User: The surface this 65-residue minibinder covers is a mostly helical stretch near the C-terminus of a helix-turn-helix DNA binding domain protein.

Target: MYEADQPKYLRVAQALRESIAQGAYRPGQTIPSEPQLAAEHGVSRPTVVRALELLKRDGWIESRQGYGTVVKDRDAGQGALDQLALAVENVLQAAGAVGPDRGAGLLARAREIAAQLDG

Starting binder: SKTELEAYIRRISGETWASYKIQLARVENAPGKELDKTQDEVGAILVGHIDTVEGLRKAYQAAMA

Predicted complex (target, then binder):
């Protein structure tokens, strides 16, 4: 039996990151507020806060006093590496779904690549 | 070019995210008798995603040098 239950904050963060990567929000644009995102994704506000913290840590967005949360004007090189790290994280989240034997090998490979992306 | 590789990475990242959602749904909805086969297929696809990401990382870091 596999675990289909993944952290809700990760789903929200990945959906927002994909939207930014595909150009739905440009550098300098304000993303929807925390209450709006909670409503749109059907999650609690603390879940949205945690998702936004992940995106802030990775340099995709920043808080701007009086303006809310805006998309950062990032170095394109850093953006590319961060997107590859997100792709690895998607695989880490899926590893449980393929059973313990397949999942363990996949996790080991994904963790090594993630370390190389951080390094 | 470096700009073209960055655009390609953005597109591939979006495609692997879309594939990830589809593959999880396949396992979640698999009939019990099909579960092992479905997990094998999903596992192979996820290995492919990892190989693609590793290849793109190497190509991008080489282009940065």
């Amino acid at each position: 039996m596999y675990e289909a239950d993944q952290p809700k904050y990760l789903r929200v963060a990945q959906a927002l990151r994909e939207s930014i990567a595909q150009g739905a929000y440009r550098p300098g644009q304000t993303i929807p507020s925390e209450p709006q995102l909670a409503a749109e994704h059907g999650v609690s506000r603390p879940t949205v806060v945690r998702a936004l913290e992940l995106l802030k840590r990775d340099g995709w967005i920043e808080s701007r006093q009086g303006y809310g949360t805006v998309v950062k004007d990032r170095d394109a090189g850093q953006g590319a590496l961060d997107q590859l790290a997100l792709a690895v994280e998607n695989v880490l989240q899926a590893a449980g779904a393929v059973g313990p034997d397949r999942g363990a090998g996949l996790l080991a490979r994904a963790r090594e690549i993630a370390a190389q992306l951080d390094g | 070019s470096k700009t073209e590789l960055e655009a390609y990475i953005r597109r591939i990242s979006g495609e692997t995210w879309a594939s990830y959602k589809i593959q999880l749904a396949r396992v979640e909805n698999a009939p019990g008798k099909e579960l092992d086969k479905t997990q094998d297929e999903v596992g192979a696809i996820l290995v492919g995603h990892i190989d693609t990401v590793e290849g793109l990382r190497k190509a991008y870091q080489a282009a940065m040098a």

How should I read the mutants?

Expert: Compare each with the working design, the best so far, on which it is built. The structures and binding outcomes here are all computed predictions, not measurements.

User: What do Q39→Y and V47→Y do in the binder's second helix?

Expert: The starting binder has no reliable placement on the target, so neither old residue has known partners. The mutant ranks lower. Its placement is also uncertain, leaving the effects of the two tyrosines unexplained.

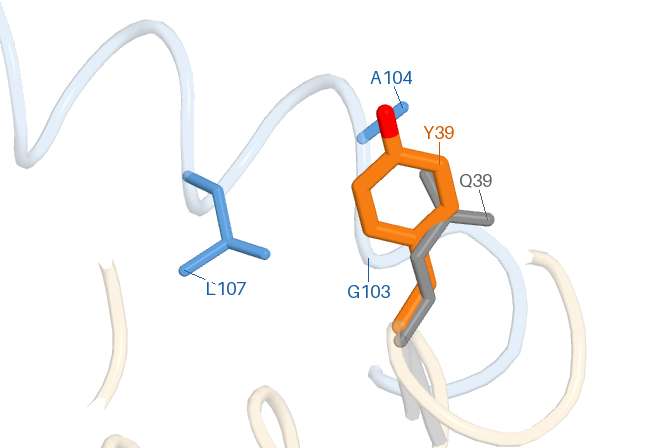
Q39→Y near target G103, A104 and L107, with the old binder overlaid on the new pose, the old side chain gray, the new one orange and target residues blue. The close-ups each come from a single predicted structure, whose polar contacts are dashed; the text counts only contacts that most of the models share.

User: And Q39→M alone?

Expert: This swaps a polar amide for a flexible, nonpolar side chain. Computed binding goes down, with no dependable structure to show why.

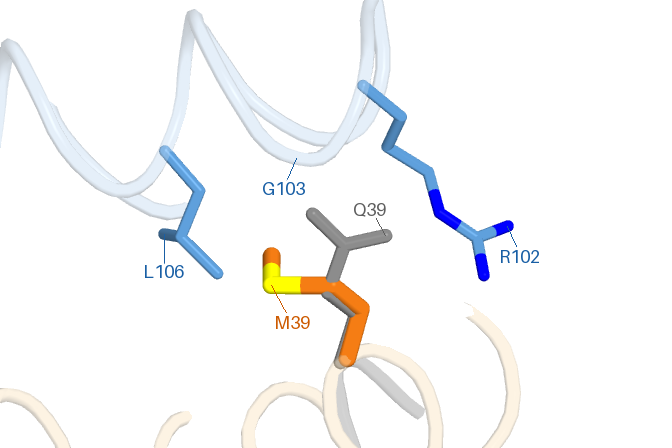
Q39→M near target R102, G103 and L106.

User: What about V27→F, in the first helix?

Expert: A small branched side chain becomes an aromatic ring, and the mutant ranks lower. Its contacts cannot be assigned either.

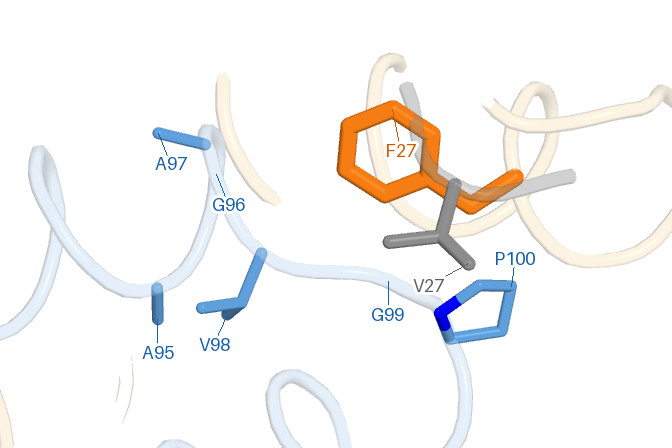
V27→F beside target A95 through P100.

User: Does V53→A matter?

Expert: It trims two methyl groups from the second helix. Computed binding goes down. Lost nonpolar surface could be responsible, but the binder's position remains unsettled.

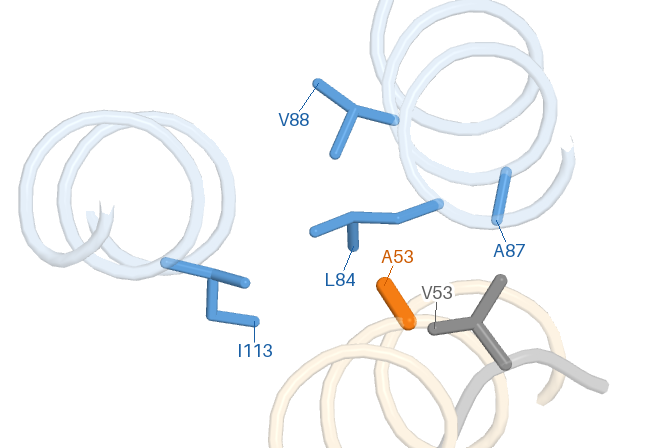
V53→A with target L84, A87, V88 and I113.

User: How does L35→Y fare?

Expert: With tyrosine replacing leucine early in the second helix, the mutant ranks lower, again without trustworthy contacts. The starting sequence is still the working design.

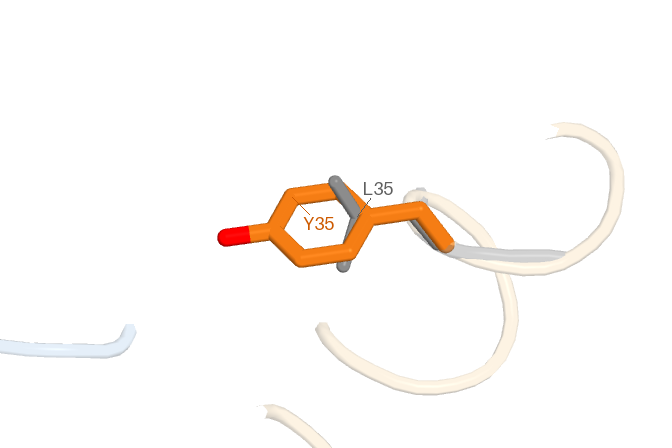
L35→Y, with no target residue close enough to draw.

User: What happens with E6→F?

Expert: An acidic residue of the first helix, its partners unknown, becomes aromatic. Computed binding goes up sharply, and the binder takes a definite position, with F6 against target A76, G77 and A80. Such small residues probably leave a flat patch of helix that suits a ring better than a charge. F6 joins the working design.

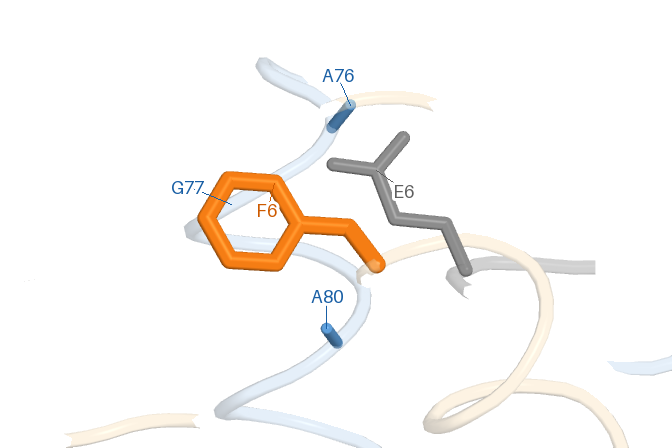
E6→F with target A76, G77 and A80.

User: And G43→A with V53→F?

Expert: In the second helix, G43 only grazes target V98 and L106, while V53 rests on target I113. This mutant ranks higher, and both changes are kept. A43 meets target V98 and R102, and F53 lies against target L84, A87 and V88. Alanine may steady the helix while the ring covers more nonpolar surface, but their contributions cannot be separated.

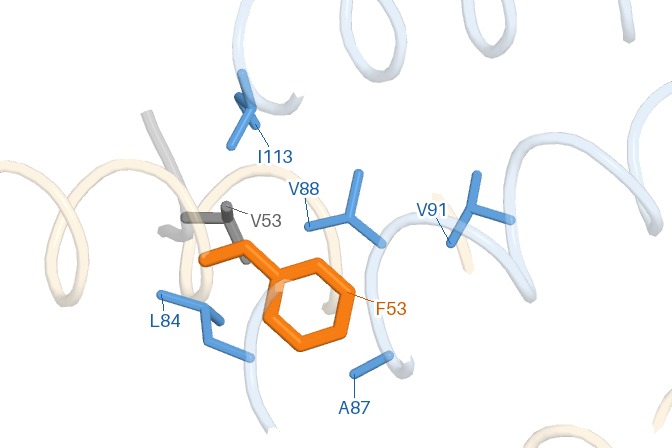
V53→F among target L84, A87, V88, V91 and I113.

User: What does R57→K do?

Expert: R57, in the second helix, hydrogen-bonds to target Q116 and leans on both Q116 and L117. Computed binding goes down. Lysine keeps those contacts, but binder Q61 loses its hydrogen bond to the Q116 backbone. Arginine's longer reach may support this end of the interface better, and it stays.

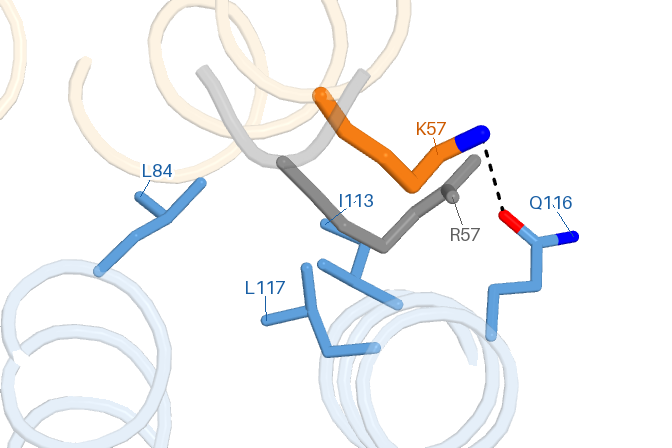
R57→K with target L84, I113, Q116 and L117.

User: How about D40→V with E54→W?

Expert: Both acids are in the second helix: D40 forms a salt bridge with target R102, and E54 touches target I113. The mutant ranks far lower and no longer has a reliable placement. Valine cannot pair with arginine, and tryptophan adds considerable bulk, so either could contribute.

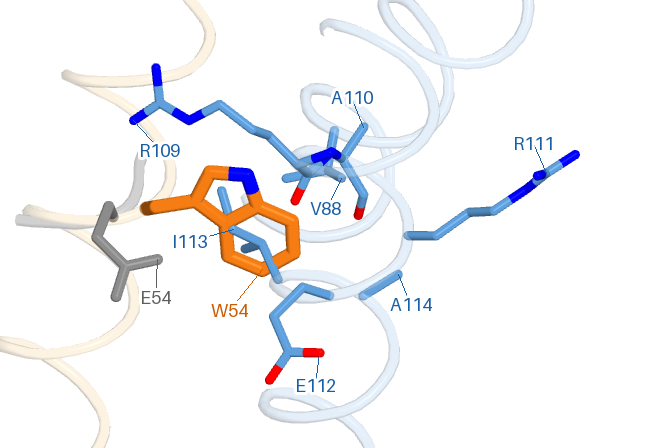
E54→W overlaid on the earlier pose, near target V88 and R109 through A114.

User: And F6→D with L46→F?

Expert: F6 covers target A76, G77 and A80, while L46, midway along the second helix, contacts target L106. Computed binding goes down steeply. D6 retains only A80, and although F46 adds target A94 and V98, the binder shifts, and its R10 and S13 lose contacts with the target. Putting a charge back on the flat patch is a plausible cause, though the larger residue at 46 may share responsibility.

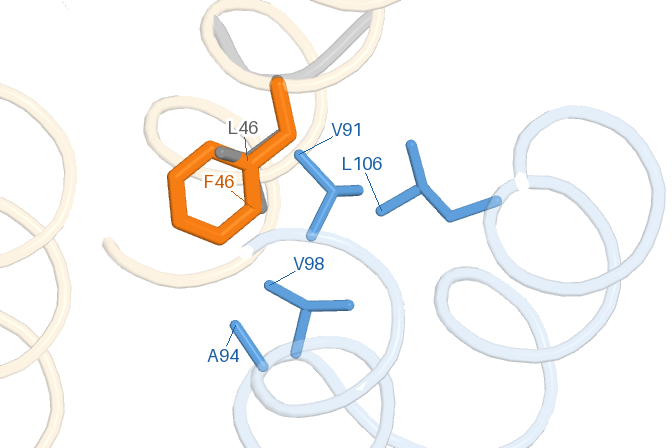
L46→F with target V91, A94, V98 and L106.

User: What comes of D36→Y with Q39→F?

Expert: D36, early in the second helix, holds target R102 through a salt bridge and a backbone hydrogen bond. Q39 lies against target V98 and R102, hydrogen-bonding to R102 and the A97 backbone. This mutant ranks far lower, and its position becomes uncertain. The two rings probably cannot replace that polar network.

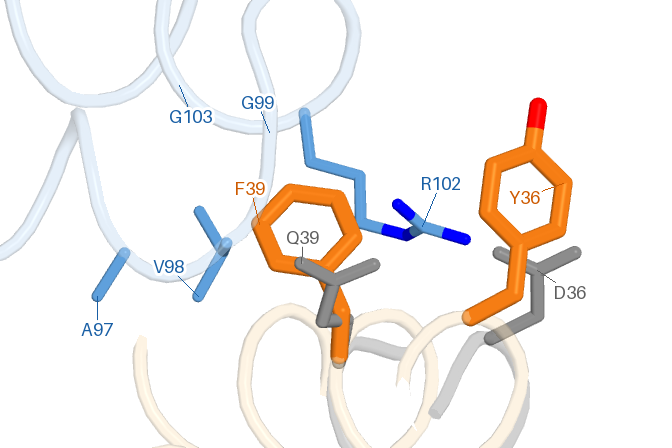
D36→Y and Q39→F overlaid on the earlier pose, near target A97, V98 and R102.

User: What about W17→T with F53→L?

Expert: W17, in the first helix, just brushes target N90, and F53 sits on target L84, A87 and V88. Computed binding goes up, so both changes enter the working design. T17 hydrogen-bonds to N90, L53 keeps the ring's partners, and binder I9, L46 and R57 gain contacts with target L84, A94 and I113, respectively. Smaller side chains may let the helices settle closer, though neither change is tested alone.

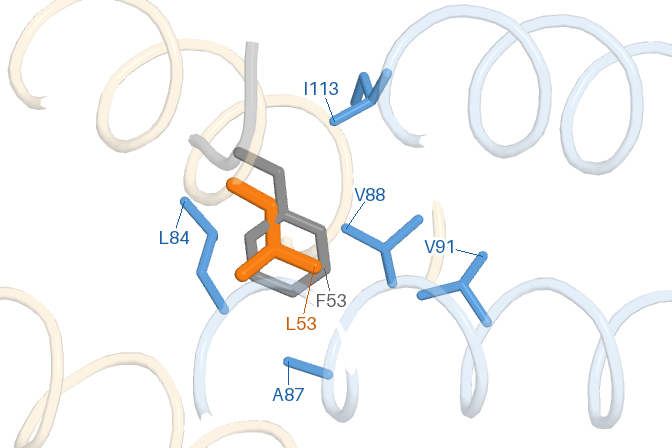
F53→L among target L84, A87, V88, V91 and I113.

User: And Q39→W with Y60→S?

Expert: Q39 still hydrogen-bonds to target A97 and R102. Y60, late in the second helix, lies against target G77 and L81 and hydrogen-bonds to the G77 backbone. The pair ranks far lower. W39 touches V98 and R102 without glutamine's hydrogen bonds, and S60 scarcely reaches target L81 and L84. Both ends of the interface appear to loosen at once.

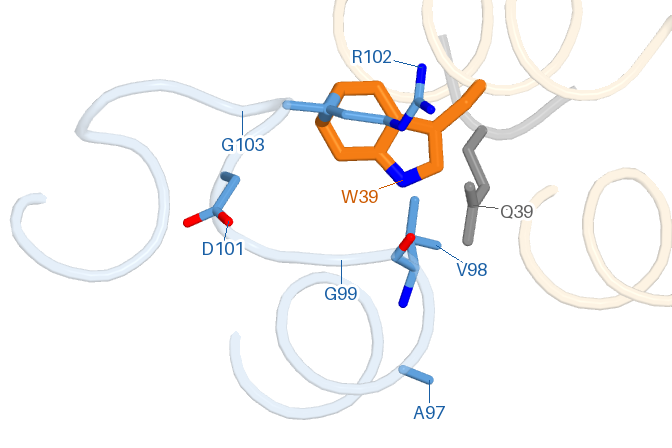
Q39→W with target A97, V98, G99 and R102.

User: How does D40→W with I50→Y fare?

Expert: D40 pairs with target R102, and I50, in the second helix, nestles among target V91, R109, A110 and I113. Computed binding goes down by a wide margin, and no dependable placement remains. Tryptophan cannot form the salt bridge, and tyrosine may crowd the middle of the interface. Neither change is carried forward.

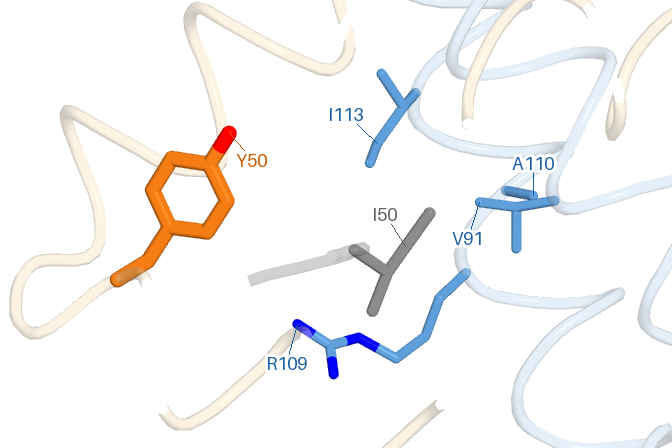
I50→Y overlaid on the earlier pose, near target V91, R109, A110 and I113.

User: What does V47→E do?

Expert: V47 makes only glancing contact with target L106 and R109. Computed binding stays about level, and valine is retained. E47 does lie against L106 and form a salt bridge with R109, but the cost of drawing those charges out of water may cancel the gain.

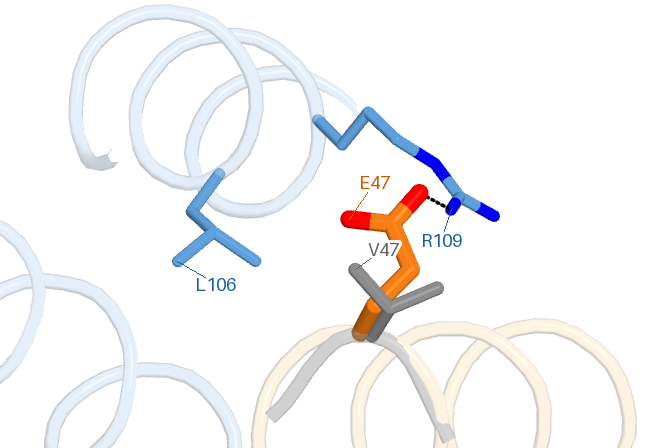
V47→E with target L106 and R109.

User: How does Y20→A turn out?

Expert: Y20, in the first helix, rests on target N90 and A94. The mutant ranks higher and becomes the working design. A20 contacts target N90 and V91, binder T16 reaches target A87, and binder T17 moves its hydrogen bond from N90 to the A87 backbone. Removing the ring probably lets this helix approach more closely, despite some lost packing along the second helix.

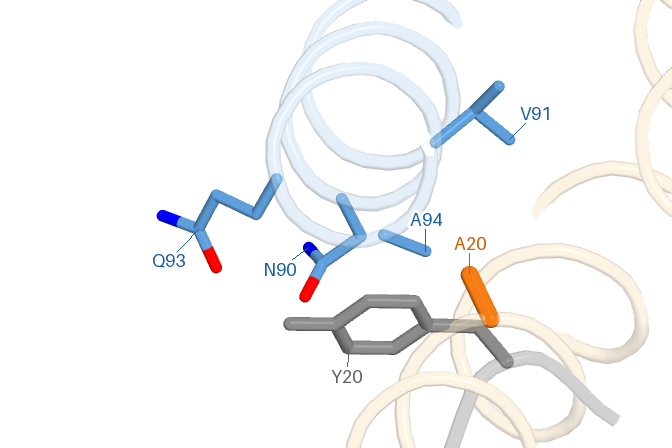
Y20→A with target N90, V91, Q93 and A94.

User: And E54→W by itself?

Expert: E54 now forms a salt bridge with target R109 as well as touching target I113. Computed binding goes down. W54 contacts target E112 and I113, but the salt bridge disappears, as does the hydrogen bond from binder Q61 to target Q116. The added packing seems not to repay those losses, and glutamate stays.

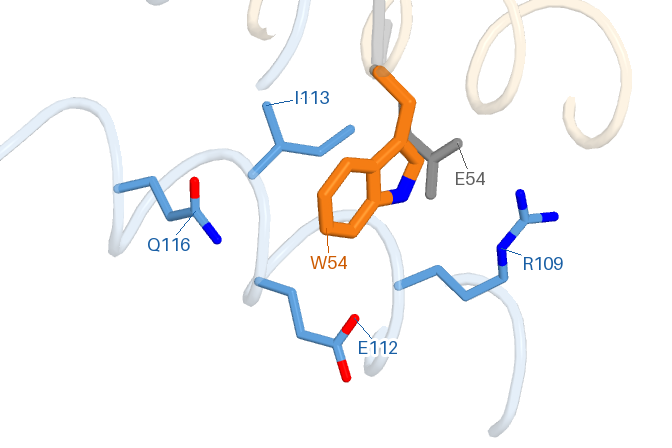
E54→W with target R109, E112, I113 and Q116.

User: Which design ranks highest overall?

Expert: The one carrying E6→F, W17→T, Y20→A, G43→A and V53→L. It ranks far higher than the start, with a confidently predicted interface.

Its sequence: SKTELFAYIRRISGETTASAKIQLARVENAPGKELDKTQDEVAAILVGHIDTLEGLRKAYQAAMA

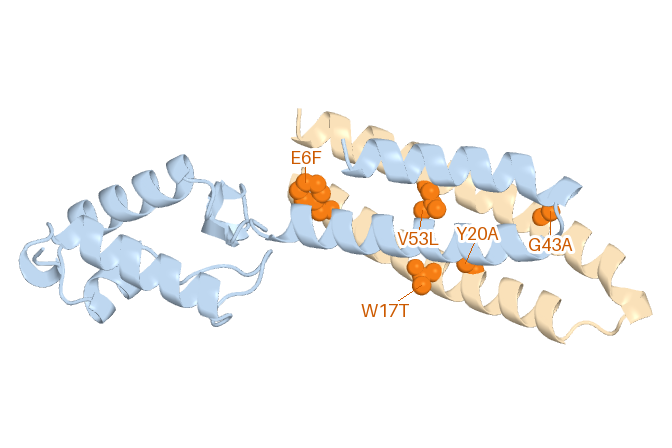
The whole final complex, with the target pale blue, the binder pale orange and side chains that differ from the start as orange spheres.

User: What does this target want from a binder?

Expert: Along the binder's first helix, the predictions favor an aromatic ring at 6 over target A76, G77 and A80, and small residues at 20 and probably 17, facing target A87, N90 and V91. On the second helix, they favor a nonpolar core of L46, I50 and L53, which together cover target L84, V88, V91 and L106.

Polar contacts surround that core. Binder D36, Q39 and D40 engage target R102, binder D51 and E54 pair with target R109, binder R57 and Q61 hold target Q116, and binder Y60 reaches the target's G77 backbone. The predictions argue against an acid at 6, a large ring at 20, lysine at 57, and nonpolar or aromatic replacements for the polar partners of the target's arginines, though some of that evidence comes from paired changes.